A phenylalanine on a loop of the target lies against two methionines and a tyrosine of the starting binder, in a site otherwise rich in asparagines and charged residues. The target is a peptidase inhibitor family I36 protein from Amycolatopsis, and the binder is a 66-residue, three-helix minibinder. Every structure and binding effect here is computed, and none is measured.

Target sequence: MISVALTTAAVGTALTFAASPAFAVGSCASGNFCLFENNDFNRGNTNHWLDLRADDYDLRNNYWYDGNGNQTDDSIDNETSSVKNRIGCNVMLYQDVGGTGAKTKSISNTDDGFLANNAIGDNRLSAVDICTKD

Starting binder: QSLPEFMQTAEFNRRKDEFMMAEARERTGEEDDDNDPSVYELLSEAEKEELFQELLAMFAAELAAQ

Folding the sequences together gives this model.
């Protein structure tokens, strides 16, 4: 269909049907805590991503999705380099399975393009506590 | 090795991290600490894209010299 700009794009914003924004590099939809395998939210890299909405104290059983929206067989454990927090609360990031070791707090509605400069470090994330009390 | 192939490697990501963070510190004059957000997030999106294109140009030249 030729979606003429004057009918669906120009009028209102109340209802929008978009191509799968979850596949867009670096995107993070409201209500998610978004993990990216590569620095700077995968800019220029393979688009390996995962969106979380609940606590997960053992990321070894989670697998990256690719830019086509297919789940890979590549575990996300110890492979996260950047995050975006759109979950509406603070999230605690833990180095060790079970929620121990070094930790870094991701503040609600913030981005961190380089976990390497935080206490948890790059490629160290193994557990998350969504809406952490700390 | 082509640039697109190199961009999918761990070495590219390591080099990107080093370059982008070094430039962020230089342009902002700030030091990182343990808090979010990182110094890199002080750059505008236009500045980030400029740095990324500089990085790609550097790698393209390196690969052509091989």
């Amino acid at each position: 269909m030729i979606s003429v700009a004057l009918t669906t794009a120009a009028v209102g914003t109340a209802l929008t049907f978009a191509a799968s924004p979850a596949f867009a590099v670096g995107s993070c939809a409201s209500g998610n805590f978004c993990l990216f395998e590569n620095n700077d939210f995968n800019r220029g890299n393979t688009n390996h991503w995962l969106d979380l909405r609940a606590d997960d104290y053992d990321l070894r059983n989670n697998y990256w999705y690719d830019g086509n929206g297919n789940q890979t067989d590549d575990s996300i454990d110890n492979e996260t380099s950047s995050v975006k927090n759109r979950i509406g609360c603070n999230v605690m990031l833990y180095q060790d399975v079970g929620g121990t070791g070094a930790k870094t707090k991701s503040i609600s509605n913030t981005d961190d393009g380089f976990l390497a400069n935080n206490a948890i470090g790059d490629n160290r994330l193994s557990a998350v506590d969504i809406c952490t009390k700390d | 090795q082509s640039l697109p192939e190199f961009m999918q490697t761990a070495e590219f990501n390591r080099r990107k991290d080093e370059f982008m963070m070094a430039e962020a510190r230089e342009r902002t004059g700030e030091e990182d600490d343990d808090n979010d957000p990182s110094v890199y997030e002080l750059l505008s999106e236009a500045e980030k894209e400029e740095l990324f294109q500089e990085l790609l140009a550097m790698f393209a030249a390196e690969l052509a010299a091989q």

That phenylalanine is target Phe114, met by binder Met20, Met21 and Tyr40. The binder's helices also gather around the target loop from Asn38 to Thr46, while its long loop between helices 2 and 3 runs past target Asp111 to Asn118.

Trial 1 makes Ala10Lys and Asp17Gly, which raise predicted affinity greatly. On helix 2, Lys10 forms a salt bridge with target Glu79, where alanine had no steady partner. Gly17 gives up the aspartate's packing against target Phe114, perhaps sparing the ring a charged neighbour, and binder Asn13 gains a hydrogen bond to target Ser81. The credit cannot be divided, and both substitutions carry forward.

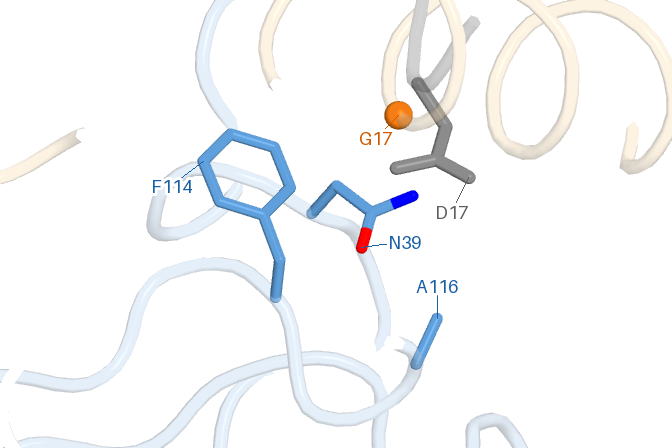
Asp17Gly beside target Asn39, Phe114 and Ala116, with the old side chain gray, the new one orange and target residues blue. In every panel, a dashed line is a polar contact in that particular model; the text counts only contacts that most of the models share.

In trial 2, swapping Gln8Asn and Phe52Gln into the running best impairs predicted binding. The shorter Asn8, on helix 1, still hydrogen-bonds to target Thr46 but no longer to its backbone. On helix 3, Gln52 rests against target Arg43 without covering Gly44 as the ring did. Either loss could matter, and neither substitution stays.

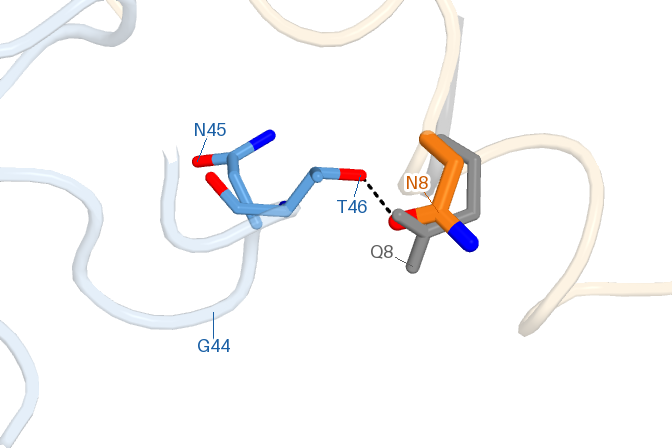
Gln8Asn beside target Gly44, Asn45 and Thr46.

Per the model, binding after Asp36Gln in trial 3 moves upward relative to the running best. This loop aspartate sat near target Asp112, whereas the neutral glutamine only grazes target Asn118. Relief of charge repulsion is the likely benefit, and Gln36 is kept.

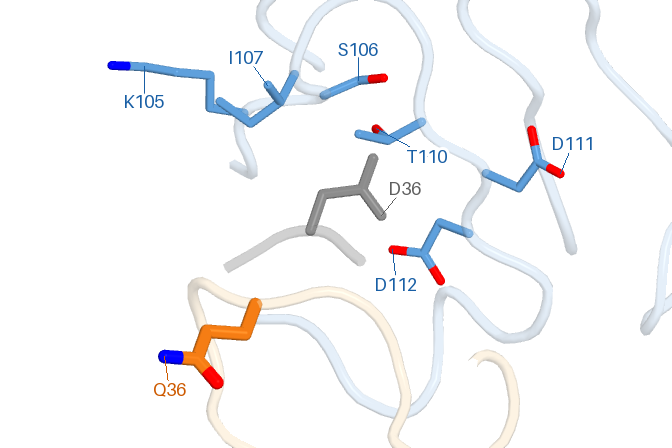
Asp36Gln near target Lys105, Asp111 and Asp112.

For trial 4, the model says Lys16Ile with Asp32Pro probably lowers affinity a great deal. Lys16 on helix 2 hydrogen-bonds to target Asn45 and the backbone of Asn39 and Arg43, which isoleucine's hydrocarbon side chain cannot do. In the binder loop, Pro32 stays against target Asn117 but loses the aspartate's hydrogen bond. The pair is dropped.

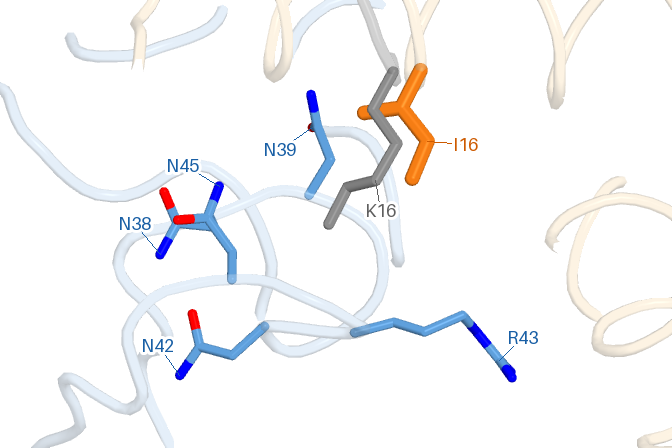
Lys16Ile among target Asn39, Arg43 and Asn45.

Here is what Met7Phe does in trial 5: it sharply lowers predicted affinity. This helix 1 position retains its backbone hydrogen bond to target Asn45 but stops packing against Gly44. A flexible methionine seems to fit there in a way a rigid ring cannot, and new contact between binder Gln8 and target Thr46 does not compensate. Met7 stays.

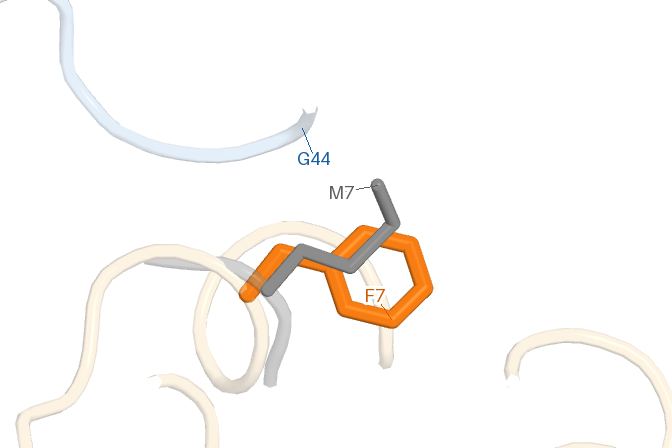
Met7Phe beside target Gly44.

Introduced in trial 6, Asp32Gln and Lys48Arg weaken modelled binding. Gln32 lies against target Asn117 without the aspartate's hydrogen bond, while position 48 on helix 3 only brushes target Arg43 with either side chain. The lost bond is the likelier cause, and the running best stands.

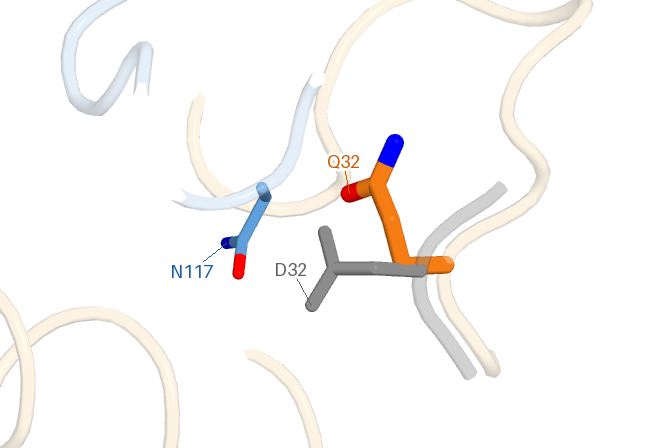
Asp32Gln beside target Asn117.

After Lys16Gln and Glu49Trp in trial 7, computed binding moves far downward. Glutamine is polar, but it is shorter than lysine and uncharged, and it loses the hydrogen bonds to target Asn39, Arg43 and Asn45. On helix 3, Trp49 replaces a salt bridge to target Arg43 with packing. Both are set aside.

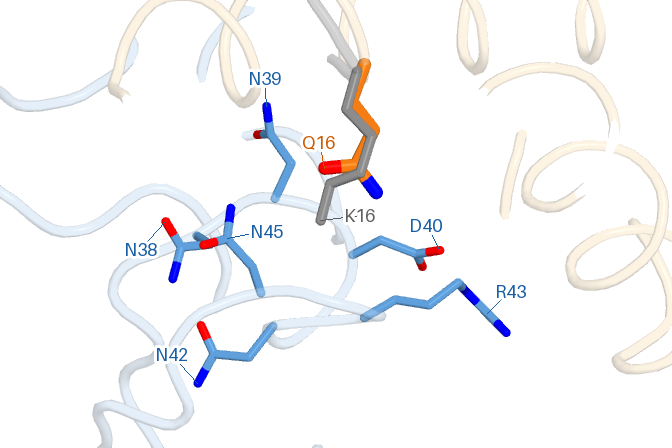
Lys16Gln among target Asn39, Asp40, Arg43 and Asn45.

Per the model, Tyr40Asp in trial 8 probably lowers affinity. The loop tyrosine hydrogen-bonds to target Asp40 and lies against it and Phe114. Its replacement reaches target Phe41 and the Gly113 backbone, but brings negative charge near target Asp40 and Asp112. Repulsion and the missing ring may outweigh gains elsewhere, including a salt bridge from binder Lys48 to target Asp40. Tyrosine stays.

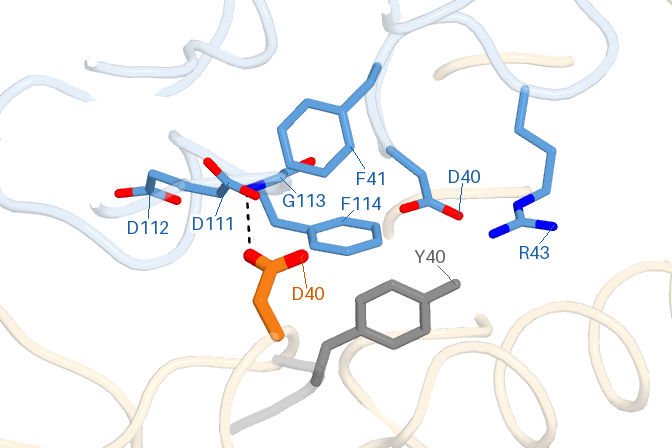
Binder Tyr40Asp among target Asp40, Phe41, Asp112, Gly113 and Phe114.

Trial 9 makes Asp33Asn and Glu49Gly, which lower predicted affinity. Loop position 33 hardly meets the target in either form. Gly49 loses the salt bridge to target Arg43 and may loosen helix 3, making it the stronger suspect, though binder Gln8 also loses its bond to the target Thr46 backbone. Neither is kept.

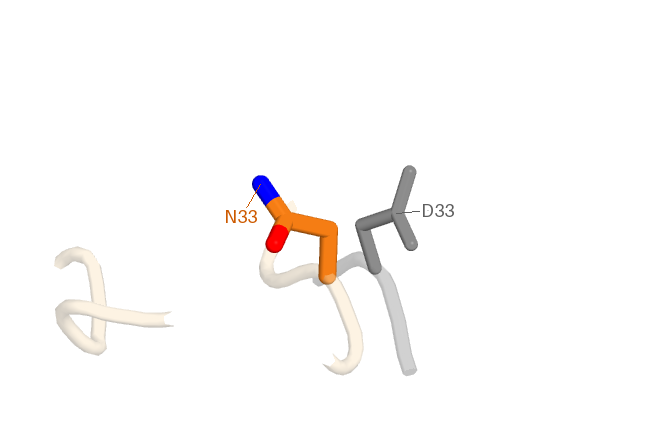
Asp33Asn, with no target residue near enough to be drawn.

Swapped into the running best in trial 10, Asp33His and Ser38Asp boost predicted binding. His33 only skims target Asn117. Asp38, also in the loop, keeps serine's hydrogen bond to that asparagine and adds bonds to the backbone of target Gly113 and Phe114, while binder Asp34 gains one to target Asn118. Carboxylates suit backbone NH groups, which may offset both the nearness of target Asp112 and binder Glu41's lost contacts with target Phe41 and Gly113. Both substitutions carry forward.

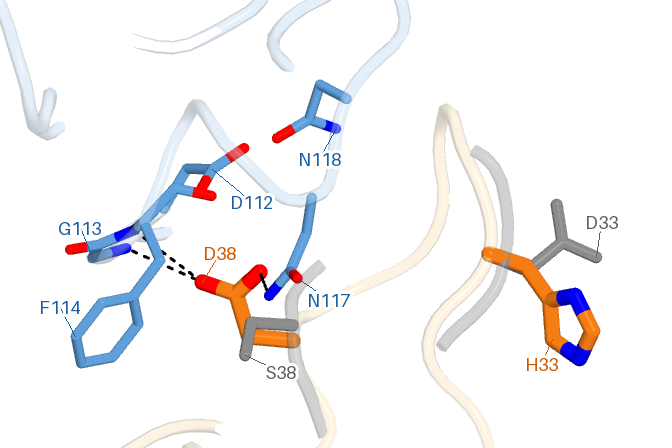
Ser38Asp and Asp33His near target Asp112, Gly113, Phe114 and Asn117.

With Asp34Pro in trial 11, modelled binding moves downward. Asp34 nestles against target Asn118 and Ala119, hydrogen-bonding to the former and to the backbone of the latter. Proline offers only a backbone bond to Asn118, and binder Asn35 lets go of the target Lys105 backbone, suggesting that the aspartate helps position the loop. Asp34 stays.

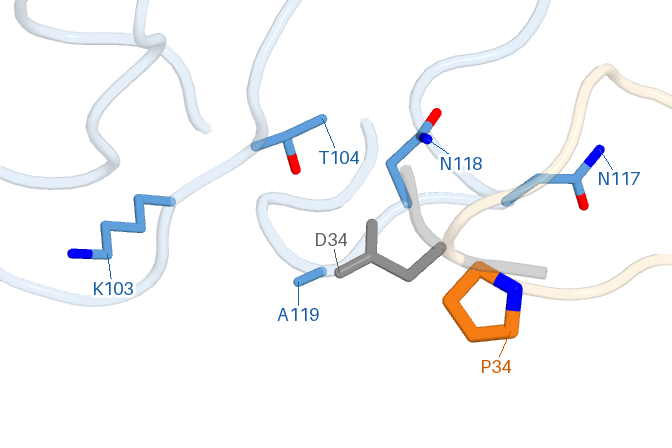
Asp34Pro near target Asn117, Asn118 and Ala119.

In trial 12, the model says Gln8Ser with Met21Tyr probably cuts affinity severely. Beforehand, Gln8 hydrogen-bonds to target Thr46, and Met21 on helix 2 fits against target Phe114, Ala116 and Asn117. The variant cannot be placed reliably on the target, so there are no new contacts to explain the result. It is discarded.

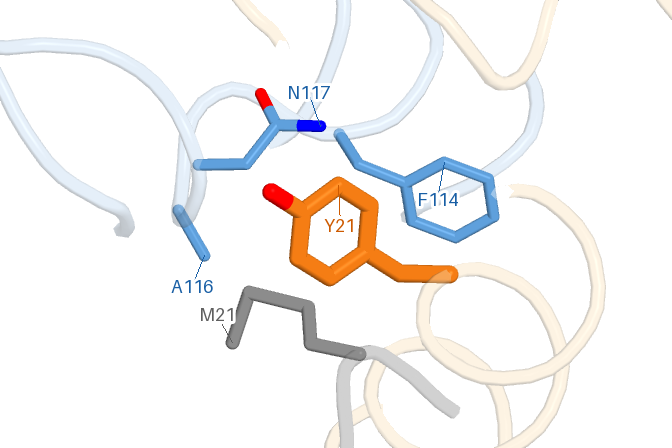
Met21Tyr with target Phe114, Ala116 and Asn117.

Trial 13 combines Asp34Phe and Phe52Leu, which greatly lower predicted affinity. Phe34 still touches target Asn118 and Ala119 but has no hydrogen bonds to them, and Leu52 keeps the ring's partners, target Arg43 and Gly44. Binder Gln8 and Asn35 also lose bonds to the target. Lost polar contacts are a plausible cause, though the smaller leucine may contribute. Both are dropped.

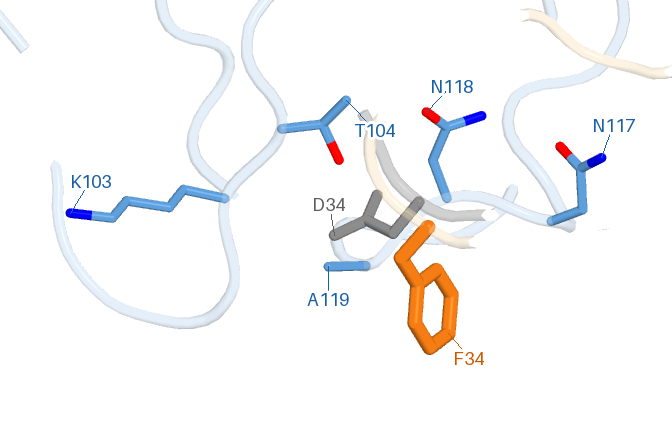
Asp34Phe near target Asn117, Asn118 and Ala119.

Placed in the running best in trial 14, Asp32Leu and Phe52Trp impair computed binding. Leu32 contacts target Asn117 without a hydrogen bond, and Trp52 still covers target Arg43 and Gly44. Binder Asp38 loses its bonds to the target backbone and binder Glu45 its salt bridge to Arg43, so the new side chains may disturb their neighbours. Neither stays.

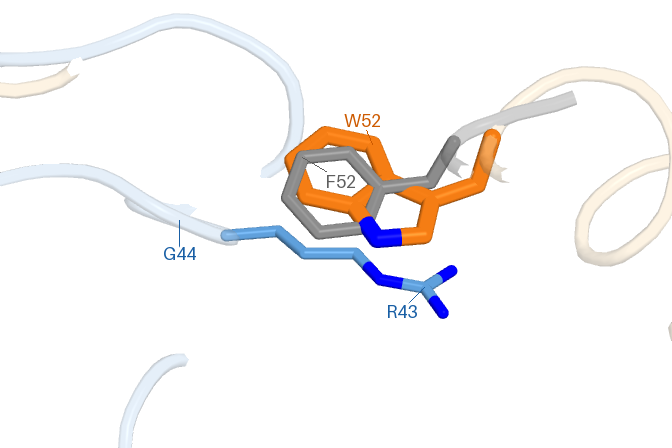
Phe52Trp beside target Arg43 and Gly44.

Per the model, binding after Met20Ser and Tyr40Phe in trial 15 moves steeply downward. Both positions still touch target Phe114, but serine on helix 2 offers much less nonpolar surface, and phenylalanine lacks the hydroxyl that bonded to target Asp40. Binder Asn35 also loses its bond to target Lys105. Either substitution could be responsible, and both are left behind.

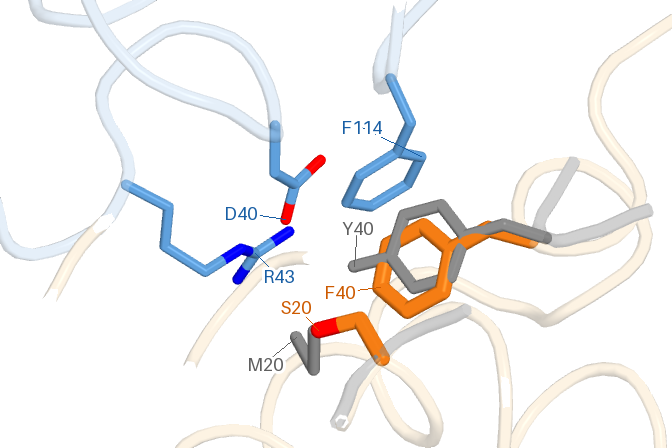
Tyr40Phe and Met20Ser near target Asp40, Arg43 and Phe114.

In trial 16, Asp34His with Tyr40Asn probably lowers affinity greatly, according to the model. The binder adopts a different pose. His34 has no lasting target contact, and Asn40 leaves target Asp40 and Phe114 to bond with Asn118 and the Lys105 backbone. Changing both loop anchors may be what lets the binder shift. The running best is unchanged.

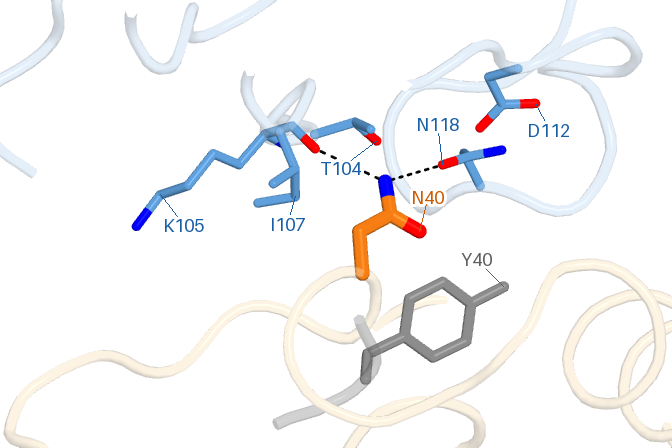
Tyr40Asn near target Lys105, Asp112 and Asn118, with the old binder laid onto the new pose.

Here is what Gly17Tyr and Asp34Gly do in trial 17: they sharply lower predicted affinity. Tyr17 settles against target Phe114, Ala116 and Asn117, apparently displacing binder Met21 from the latter two. Gly34 loses the hydrogen bonds to target Asn118 and Ala119, and binder Asn35 releases target Lys105. Crowding and a slacker loop could both contribute, and the pair is dropped.

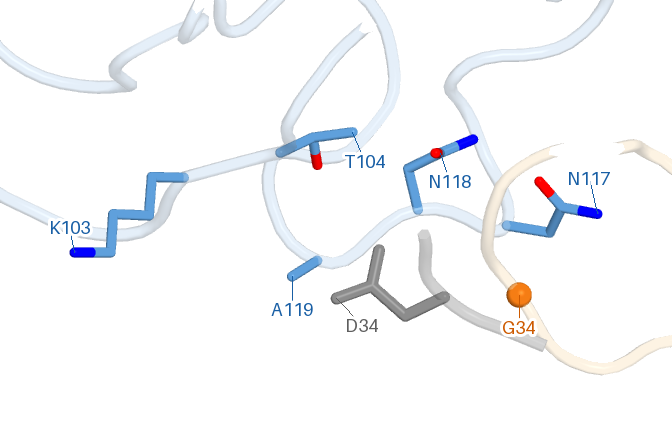
Asp34Gly near target Asn117, Asn118 and Ala119.

Swapped in for trial 18, Glu45Asp and Glu49Trp impair predicted binding. On helix 3, Asp45 preserves its salt bridge to target Arg43, whereas Trp49 merely leans on the arginine. Binder Asp32 also loses its bond to target Asn117. The result fits a preference for an acid at position 49, although that position is never changed alone. Both glutamates stay.

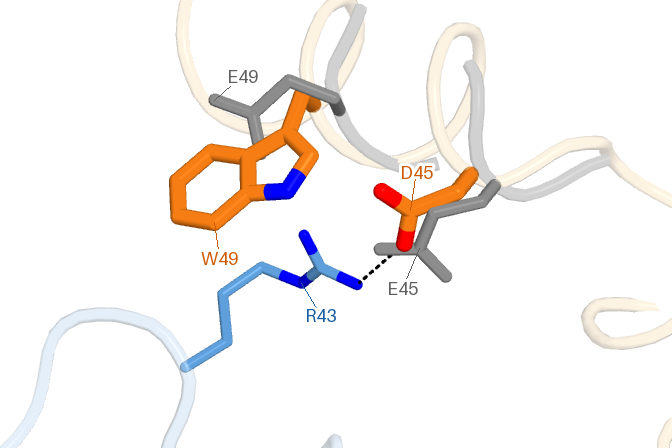
Glu45Asp and Glu49Trp around target Arg43.

After Lys16Phe in trial 19, modelled binding moves far downward. The ring lies against target Asn39, Asp40 and Arg43 but makes none of lysine's hydrogen bonds, and binder Phe12, Asp34 and Asp38 lose contacts too. This lone substitution suggests that packing cannot replace a charged donor facing the target's backbone carbonyls. Lys16 stays.

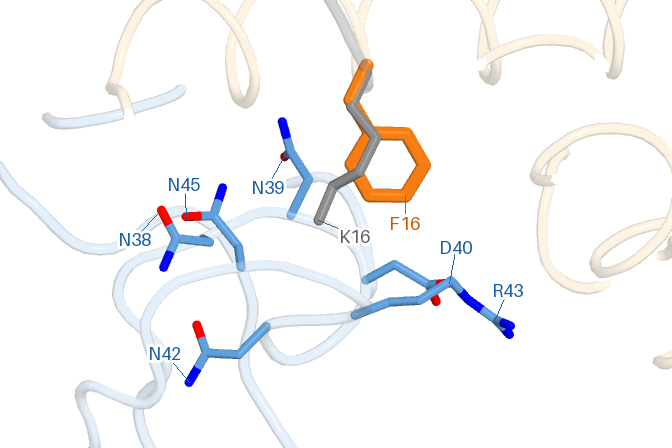
Lys16Phe among target Asn39, Asp40, Arg43 and Asn45.

The overall best is the trial 10 design, which carries Ala10Lys, Asp17Gly, Asp33His, Asp36Gln and Ser38Asp. It is predicted to bind far better than the start, and its interface is modelled with confidence.

Final binder: QSLPEFMQTKEFNRRKGEFMMAEARERTGEEDHDNQPDVYELLSEAEKEELFQELLAMFAAELAAQ

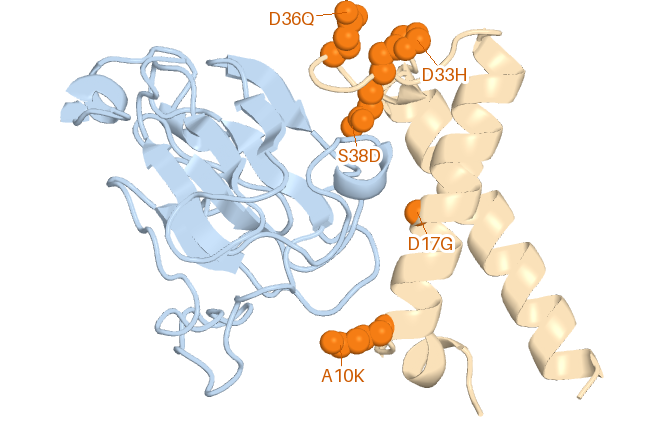
The final complex, with the target pale blue, the binder pale orange and side chains that differ from the start as orange spheres.

Along the target loop from Asn38 to Thr46, the predictions favor a long, charged donor at binder position 16, where lysine bonds to the backbone, and a flexible methionine at position 7 against target Gly44. Paired substitutions give less direct support to Gln8 beside target Thr46, and to Glu49 and Phe52, which join Glu45 around target Arg43.

Around target Phe114, the favored binder offers nonpolar Met20 and Met21, a small residue at 17, and Tyr40, whose ring packs while its hydroxyl reaches target Asp40. Binder Lys10, which arrives together with Gly17, pairs with target Glu79. In the long binder loop, aspartates at 32, 34 and 38 accept hydrogen bonds from the target stretch between Gly113 and Ala119.

The predictions disfavor acids at binder positions 36 and 40, close to target aspartates, though the well-bonded Asp38 appears to tolerate such a neighbour. They also disfavor phenylalanine at 7 or 16 and, more broadly, substitutions that give up a hydrogen bond or salt bridge for packing alone.